The binder covers a largely hydrophobic surface of a bacterial SDR family oxidoreductase. A target strand runs through the middle of this surface, with the N-terminal helix on one side, a later helix on the other, and loops and charged side chains at the rim.

Target sequence: MGVNVKGVFLMSKHAIPTMLNGGVIVNSGSGWGLVGGLNAASYCASKGAVVQLTRAMALDHAKQGIRVNCICPGDIDTPLLMNEADQLMVNRDAFRAAAANRPLGRIGTPKDVAQSVLYLASKAAEFVTGTTLVVDGGGLAGSTS

The starting design is a 63-residue minibinder with three helices and two strands.

Starting sequence: MSESTRERVERILEEYKGRGPVVVFRLDDVPLDDESIEELRREIGEGKFIVFTKEDIEEYARE

In silico complex, binder last:
């Protein structure tokens, strides 16, 4: 996990000089960069570092016209997720229904993630830098109790 | 003869120099499937959209 943070920093360092006329960086975060998870200390620390790296880069390069943000997807419906259901001997529809147990009532899709990236890259987000955008249908928004 | 991952990454970045690119760093298996990536490339602009994978990032860090 430390190697991934170093890699993003180094690649961002080389990319930023090439973006002399502005640009947009979207870092790959996680909800576990914002909250903790059981048995995931190294992962949470790594993702927490990505969140803070995002903020620091956004501040350092704003005057260059460069916006830097972090996207944090939740559960997303992919073939690999369905293969996991098969391996657990769980009906795929039941597995998908359990993953849909979130405020918006459905599992996310790759298109949901892509639309959020597109937003962050677009003119609609011109005043948005240094933020995290959680794409999880409300999964981390809070508790009902 | 073959180009290392680091050399490839640096060549790509140099090609996009000055274009105001949109760069996505995929540290994990961020679930952007091939169809979604091509849609992003079309909407953002073919000459502006760069995606670096987890493998690209890890190999770059190793030097």
């Amino acid at each position: 996990m430390g190697v991934n943070v170093k890699g993003v920093f180094l690649m961002s360092k080389h990319a930023i000089p090439t973006m002399l006329n502005g640009g947009v960086i979207v870092n790959s975060g996680s909800g576990w960069g914002l909250v903790g998870g059981l048995n995931a200390a190294s992962y949470c620390a790594s993702k927490g570092a990505v969140v803070q790296l995002t903020r620091a880069m956004a501040l350092d390069h704003a005057k260059q016209g460069i916006r830097v943000n972090c996207i944090c997807p939740g559960d997303i419906d992919t073939p690999l997720l369905m293969n996991e259901a098969d391996q657990l001997m769980v009906n795929r529809d039941a597995f998908r229904a359990a993953a849909a147990n979130r405020p918006l009532g459905r599992i996310g899709t790759p298109k949901d993630v892509a639309q959020s990236v597109l937003y962050l890259a677009s003119k609609a987000a011109e005043f948005v830098t240094g933020t995290t955008l959680v794409v999880d249908g409300g999964g981390l928004a809070g508790s009902t109790s | 003869m073959s180009e290392s991952t680091r050399e490839r990454v640096e060549r790509i970045l140099e090609e996009y120099k000055g274009r105001g690119p949109v760069v996505v760093f995929r540290l994990d298996d961020v679930p952007l499937d091939d169809e979604s990536i091509e849609e992003l490339r079309r909407e953002i602009g073919e000459g502006k959209f760069i995606v670096f994978t987890k493998e690209d990032i890890e190999e770059y860090a190793r030097e």

All structures and effects on binding described here come from a prediction model and its scoring of the interface, and none is measured. Each round edits the current lead, the best design up to that point, and is compared with it.

## Round 1: L32I and E58P

Together, L32I and E58P are predicted to be deleterious. In the starting design, binder loop residue L32 rests on target V113 and A114, while E58 in the third helix only grazes target V3 and N4. The variant cannot be placed reliably on the target, so its contacts are unknown. Proline may disrupt the helix, but the two effects cannot be separated. Neither edit is kept.

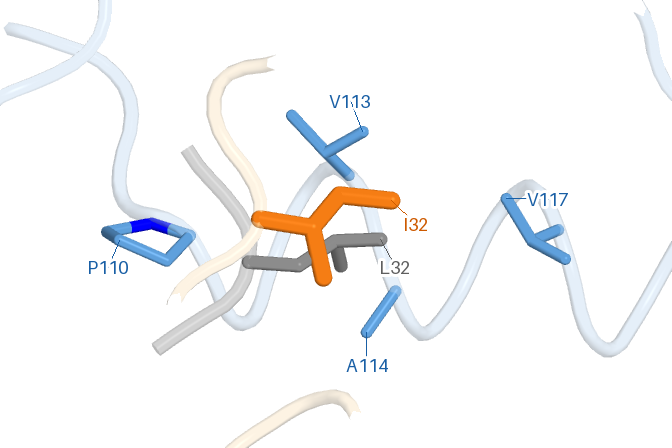
L32I beside target P110, V113, A114 and V117, with the old side chain gray, the new one orange and target residues blue. These views use one predicted model apiece and draw its polar contacts as dashes; only those that persist from model to model count as bonds in the text.

## Round 2: Y60F

Y60F is predicted to be neutral. In the binder's third helix, Y60 lies against target L10, M11 and H14 and hydrogen-bonds to H14. Phenylalanine preserves the packing without that bond, suggesting that the ring matters more than the hydroxyl. The current lead retains tyrosine.

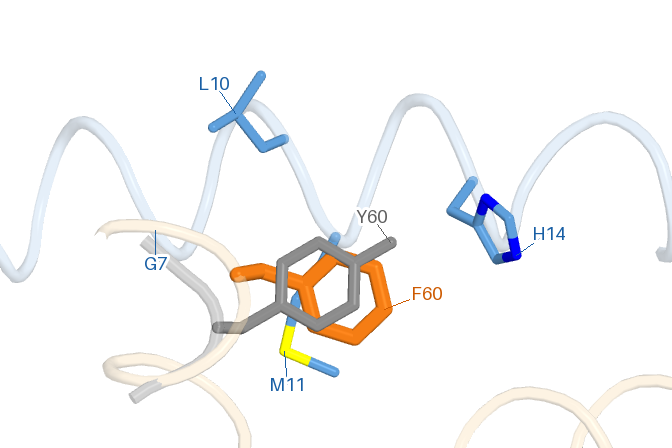
Y60F with target G7, L10, M11 and H14.

## Round 3: S36R

S36R leaves the score about level. Serine in the binder's second helix scarcely reaches target P110, K111 and A114, whereas the longer arginine packs against them. Elsewhere, binder E10 gains contact with target H14 and binder D33 loses target P110. The added packing brings no evident net benefit, and the edit is dropped.

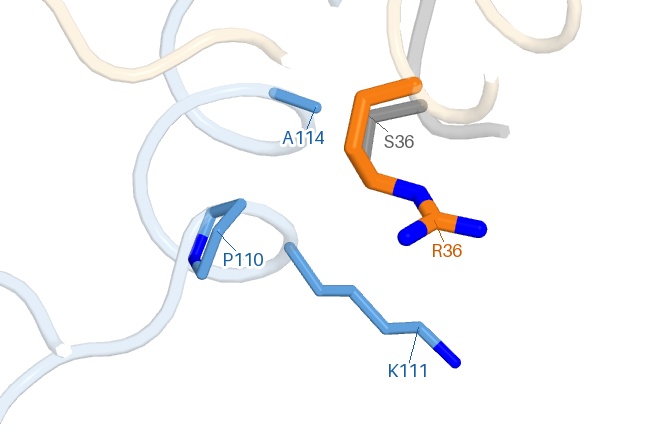
S36R with target P110, K111 and A114.

## Round 4: V23I

V23I is predicted to be beneficial. This residue in the binder's first strand forms backbone hydrogen bonds with target V24 and V26. Isoleucine keeps them and also reaches target M19, so its extra methyl group plausibly fills hydrophobic space beside the paired strands. Binder E10 also gains contact with target H14, and binder L27 a backbone hydrogen bond to target S28. The variant becomes the current lead.

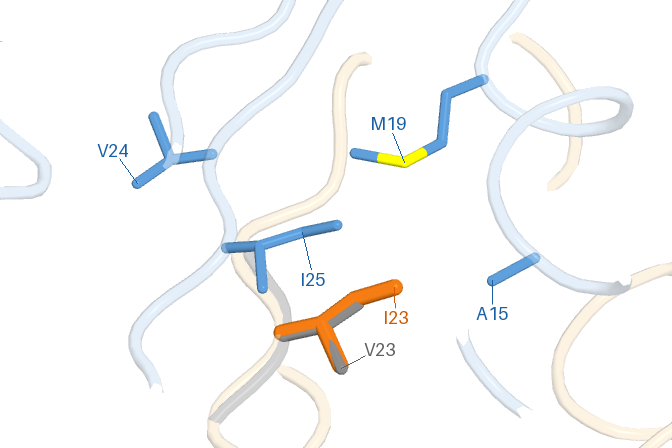
V23I with target A15, M19, V24 and I25.

## Round 5: G20N and R26M

The variant carrying G20N and R26M is superior by the score. Both sites are in binder loops. Glycine 20 hardly contacts target N21, G22 and G23, while asparagine hydrogen-bonds to the backbone of N21. Binder position 26 only brushes target S28 with either side chain.

Nearby, binder L27 gains packing on target V8 and V50. Binder D28 takes over a hydrogen bond to target Y43 from D29, which also loses its salt bridge to target K47. The gain could come from the new asparagine bond or this loop rearrangement, so neither edit can be credited alone. Both are carried forward.

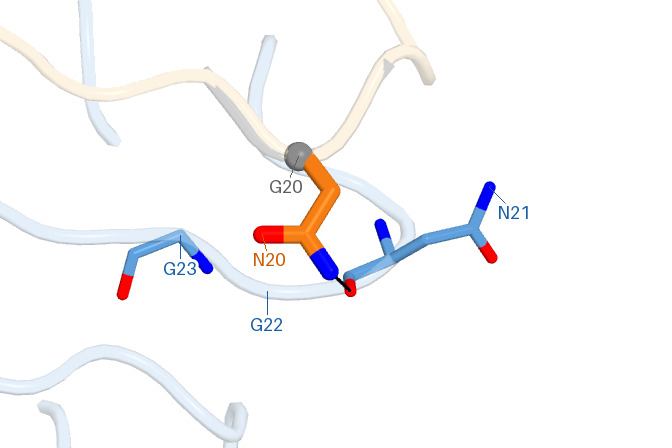
G20N with target N21, G22 and G23.

## Round 6: F25V and E39R

F25V with E39R is predicted to be strongly deleterious. From the binder's first strand, F25 packs against target V8, M11 and I25. Valine maintains the strand pairing, but its side chain reaches only V8. In the second helix, E39 has little contact with the target, whereas arginine hydrogen-bonds to target Q115 and brings a positive charge close to target K111. Lost hydrophobic packing and charge repulsion may both contribute. The pair is rejected.

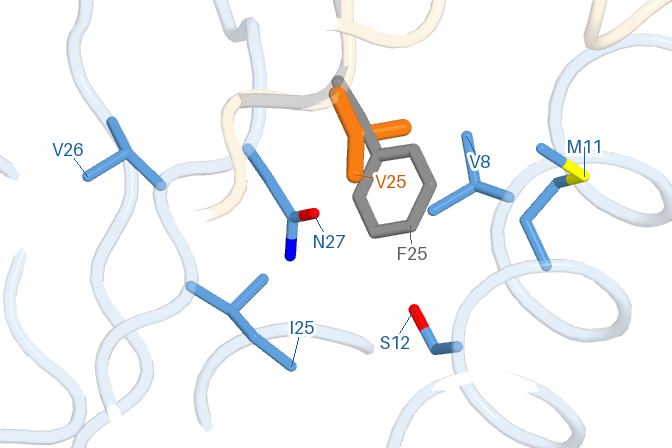
F25V with target V8, M11, S12 and I25.

## Round 7: I23V and I57A

Combining I23V and I57A gives a design that is far inferior by the score. The reversion at binder position 23 gives up target M19, and the backbone bonds there are no longer seen. In the third helix, I57 covers target N4, G7, V8 and M11, while alanine touches only G7. Round 4 already favors isoleucine at 23, and shrinking residue 57 probably adds to the loss. The current lead stands.

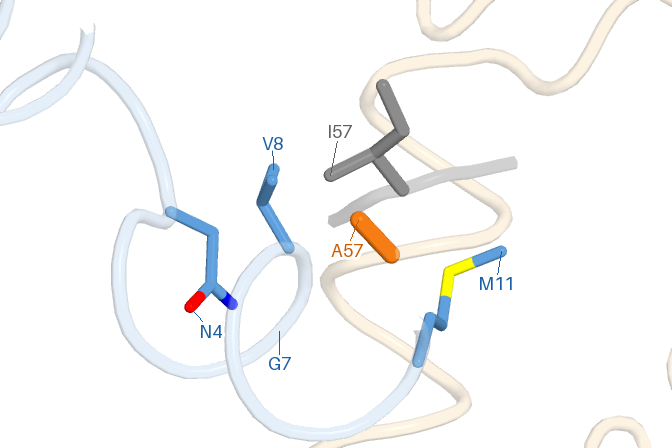
I57A with target N4, G7, V8 and M11.

## Round 8: I57L and Y60A

The I57L and Y60A variant is inferior by the score. Leucine at binder position 57 retains target G7, V8 and M11 but loses N4. Alanine at 60 retains target M11 but loses L10, and contacts along the binder's first helix also shift. Reduced coverage of the target's N-terminal helix is a likely cause, although the share of each edit is unknown. Neither is adopted.

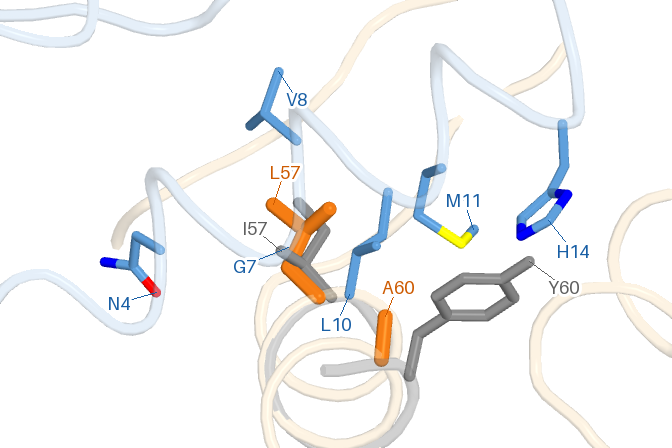
I57L and Y60A with target N4, G7, V8, L10, M11 and H14.

## Round 9: L27D

L27D is predicted to be beneficial. Leucine in the loop after the binder's first strand packs on target N4, V8 and V50. Aspartate gives up these contacts, keeps a backbone hydrogen bond to target S28, packs against that serine and forms a salt bridge with target K47.

Its acidic neighbors also exchange roles. Binder D29 now engages target Y43 and K47 in place of D28, which moves against target L80. Complementing the lysine's charge appears to be worth more here than the leucine's packing. This design is the new current lead.

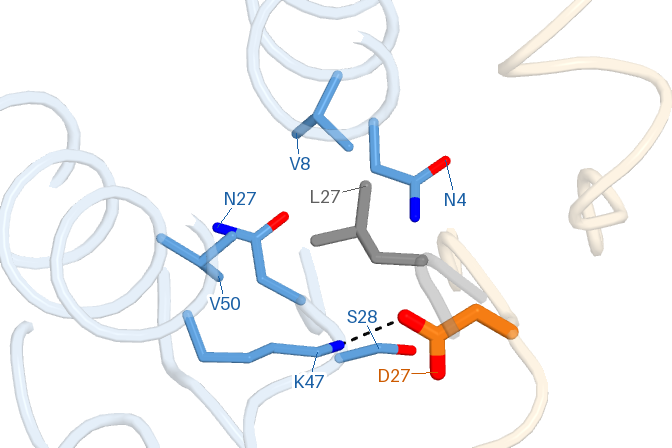
L27D with target N4, V8, S28, K47 and V50.

## Round 10: V9D and L40I

A large deleterious effect is predicted for V9D with L40I. In the binder's second helix, isoleucine at 40 touches target A114, V117 and L118, just as leucine does. In the first helix, aspartate at 9 still meets target M11 but puts a charge against this nonpolar side chain, and binder I57 loses its own M11 contact. The cost of shielding that charge from water is a plausible explanation, though L40I may contribute. Both edits are discarded.

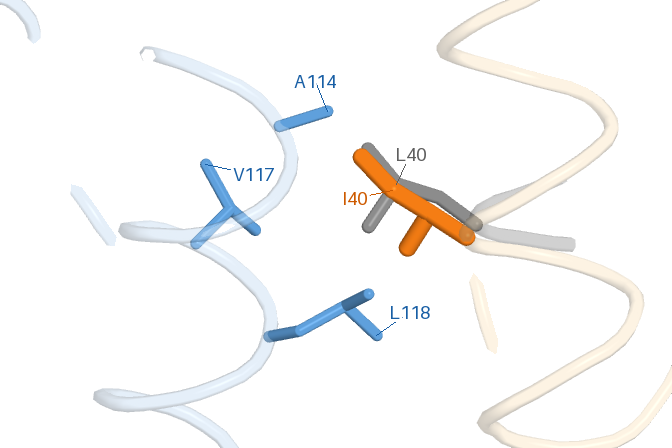
L40I with target A114, V117 and L118.

## Round 11: Y60Q

By the score, Y60Q is inferior. In the current lead, binder Y60 packs on target L10 and M11. Glutamine keeps these contacts and adds a hydrogen bond to target H14, while binder D27 loses its contacts with target S28. Taken with the neutral Y60F, this suggests that a broad aromatic face suits the site better than a flexible polar chain. Tyrosine stays.

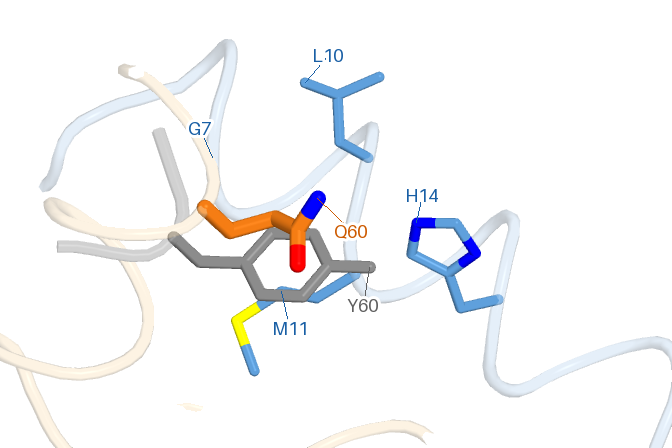
Y60Q with target G7, L10, M11 and H14.

## Round 12: P21G

The predicted effect of P21G is neutral. Just before the binder's first strand, P21 packs on target M19 and forms a backbone hydrogen bond with target V24. Glycine keeps only the bond. Binder I23 also loses M19, while binder N20 shifts its hydrogen bond from target N21 to G23 and packs on N21. These new contacts may offset the lost packing. The current lead keeps proline.

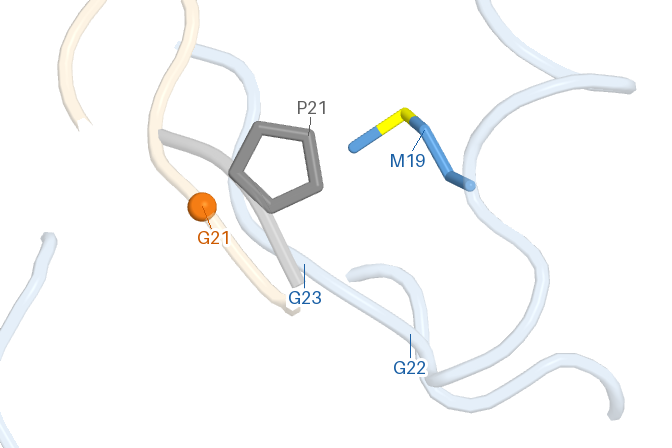
P21G with target M19, G22 and G23.

## Round 13: P31V and Y60R

P31V together with Y60R is predicted to be deleterious. Binder loop residue P31 contacts target I76 and T78, whereas valine reaches only T78 and constrains the backbone less. Arginine at 60 keeps target L10 and M11 and adds packing and a hydrogen bond with H14. As in round 11, that bond accompanies a poorer result, although P31V may be responsible here. Neither edit is retained.

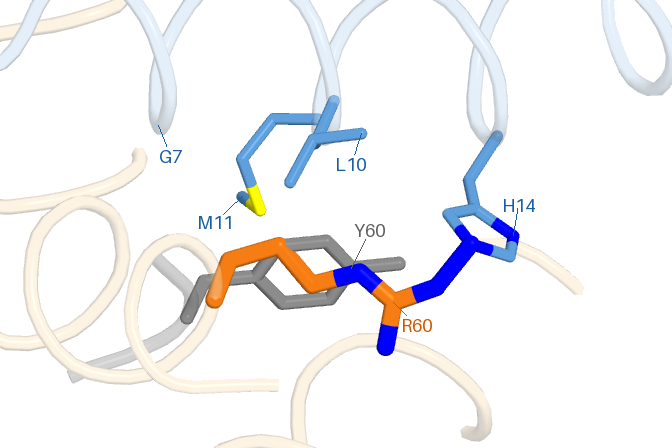
Y60R with target G7, L10, M11 and H14.

## Round 14: I57G and Y60E

With I57G and Y60E, the design is markedly inferior by the score. Glycine at binder position 57 leaves only faint contact with target G7 and M11 and tends to destabilize helices. Glutamate at 60 keeps target L10 and hydrogen-bonds to H14 but loses M11. Stripping hydrophobic cover from the binder's third helix probably explains the decline. The current lead is unchanged.

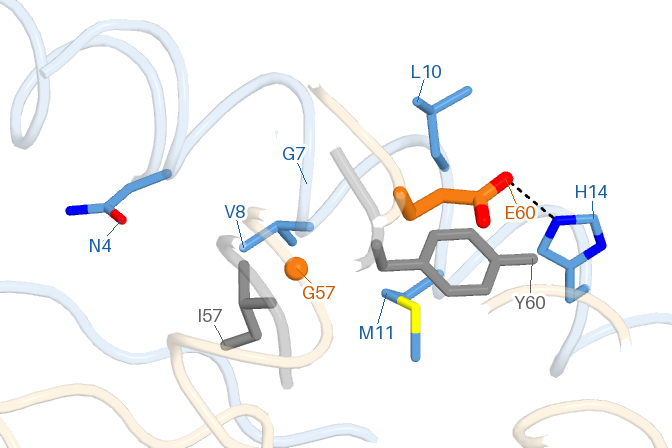
Y60E and I57G with target N4, G7, V8, L10, M11 and H14.

## Round 15: E14R and F52L

The prediction for E14R with F52L is deleterious. Position 14 in the binder's first helix has no consistent target contact as either residue, and position 52 in the second strand touches target M11 as either. Elsewhere, binder V9, L13 and K17 lose packing on target M11, H14 and T18, respectively, while binder R19 gains contacts with target L20 and N21. An indirect shift of the first helix is possible, but the edited sites' own contacts do not explain the result. The pair is set aside.

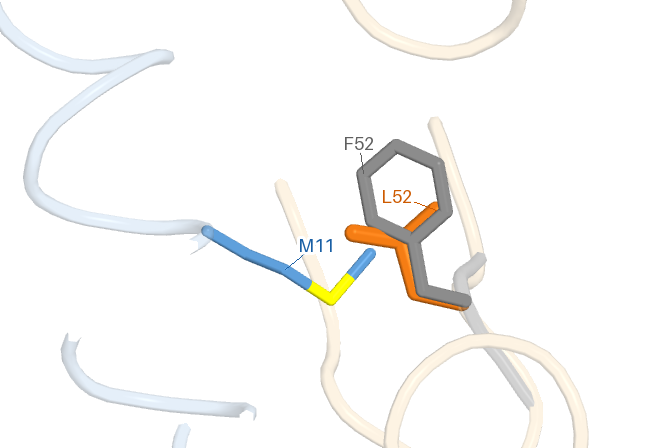
F52L with target M11.

## Round 16: P21R

P21R is inferior by the score. Arginine in this binder loop retains proline's contact with target M19 and its backbone bond with V24, and adds packing and a hydrogen bond with target T18. These contacts do not account for the decline. Since glycine is tolerated, a long, charged side chain is a likelier cause than the loss of proline's rigidity. The edit is not kept.

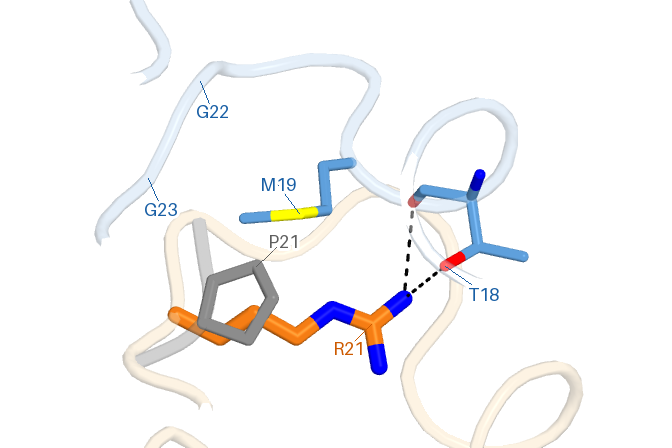
P21R with target T18, M19, G22 and G23.

## Round 17: A61L

A61L is predicted to be deleterious. Near the end of the binder's third helix, A61 packs on target K6 and forms a backbone hydrogen bond to it. Leucine keeps the packing but loses the bond, perhaps because its bulk displaces the helix end. Alanine is retained.

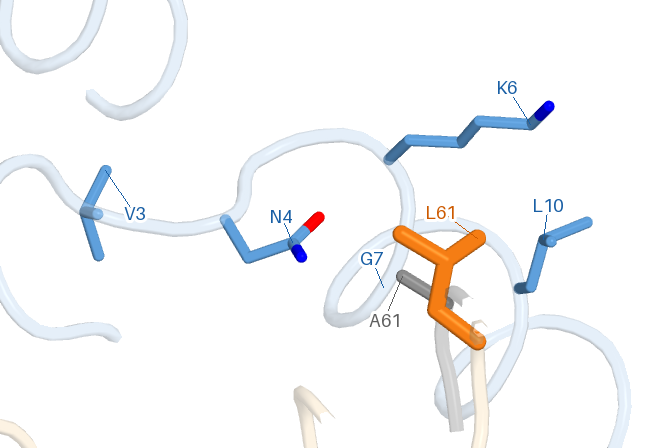
A61L with target V3, N4, K6, G7 and L10.

## The resulting design

The best design overall is that of round 9, which carries G20N, V23I, R26M and L27D. It is far superior to the starting design by the score, and its interface is predicted with confidence.

Final sequence: MSESTRERVERILEEYKGRNPVIVFMDDDVPLDDESIEELRREIGEGKFIVFTKEDIEEYARE

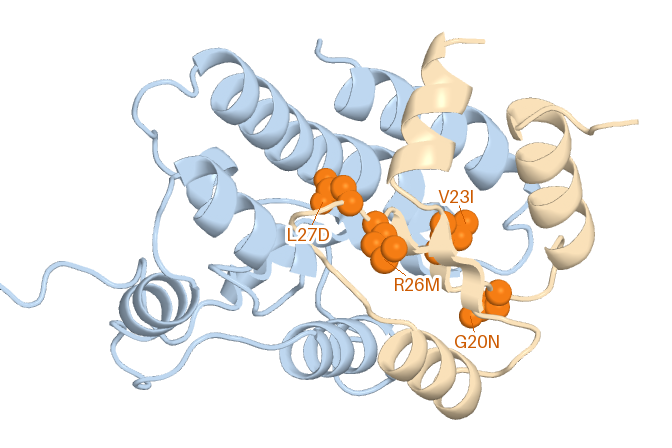
The final complex, with the target pale blue, the binder pale orange and side chains that differ from the start as orange spheres.

## What the target wants from a binder

The predictions favor a binder strand paired with target V24, V26 and S28, with isoleucine at binder position 23 reaching toward target M19. They also favor nonpolar cover for the target's N-terminal helix around V8, L10 and M11, supplied by binder V9, F25, F52, I57 and an aromatic residue at 60. The evidence for the first four comes from paired edits. On the other flank, binder L32 and L40 cover target V113, A114, V117 and L118, though neither is tested alone.

At the rim, the predictions favor an acidic binder loop facing target Y43 and K47, particularly aspartate at 27. Binder N20, bonded to the target backbone, is favored in combination with M26. Compact residues appear to suit binder positions 21 and 61.

The changes to avoid, according to the predictions, are shrinking the large hydrophobic side chains, placing charge against target M11, and trading the ring at binder position 60 for a polar chain, even one that hydrogen-bonds to target H14.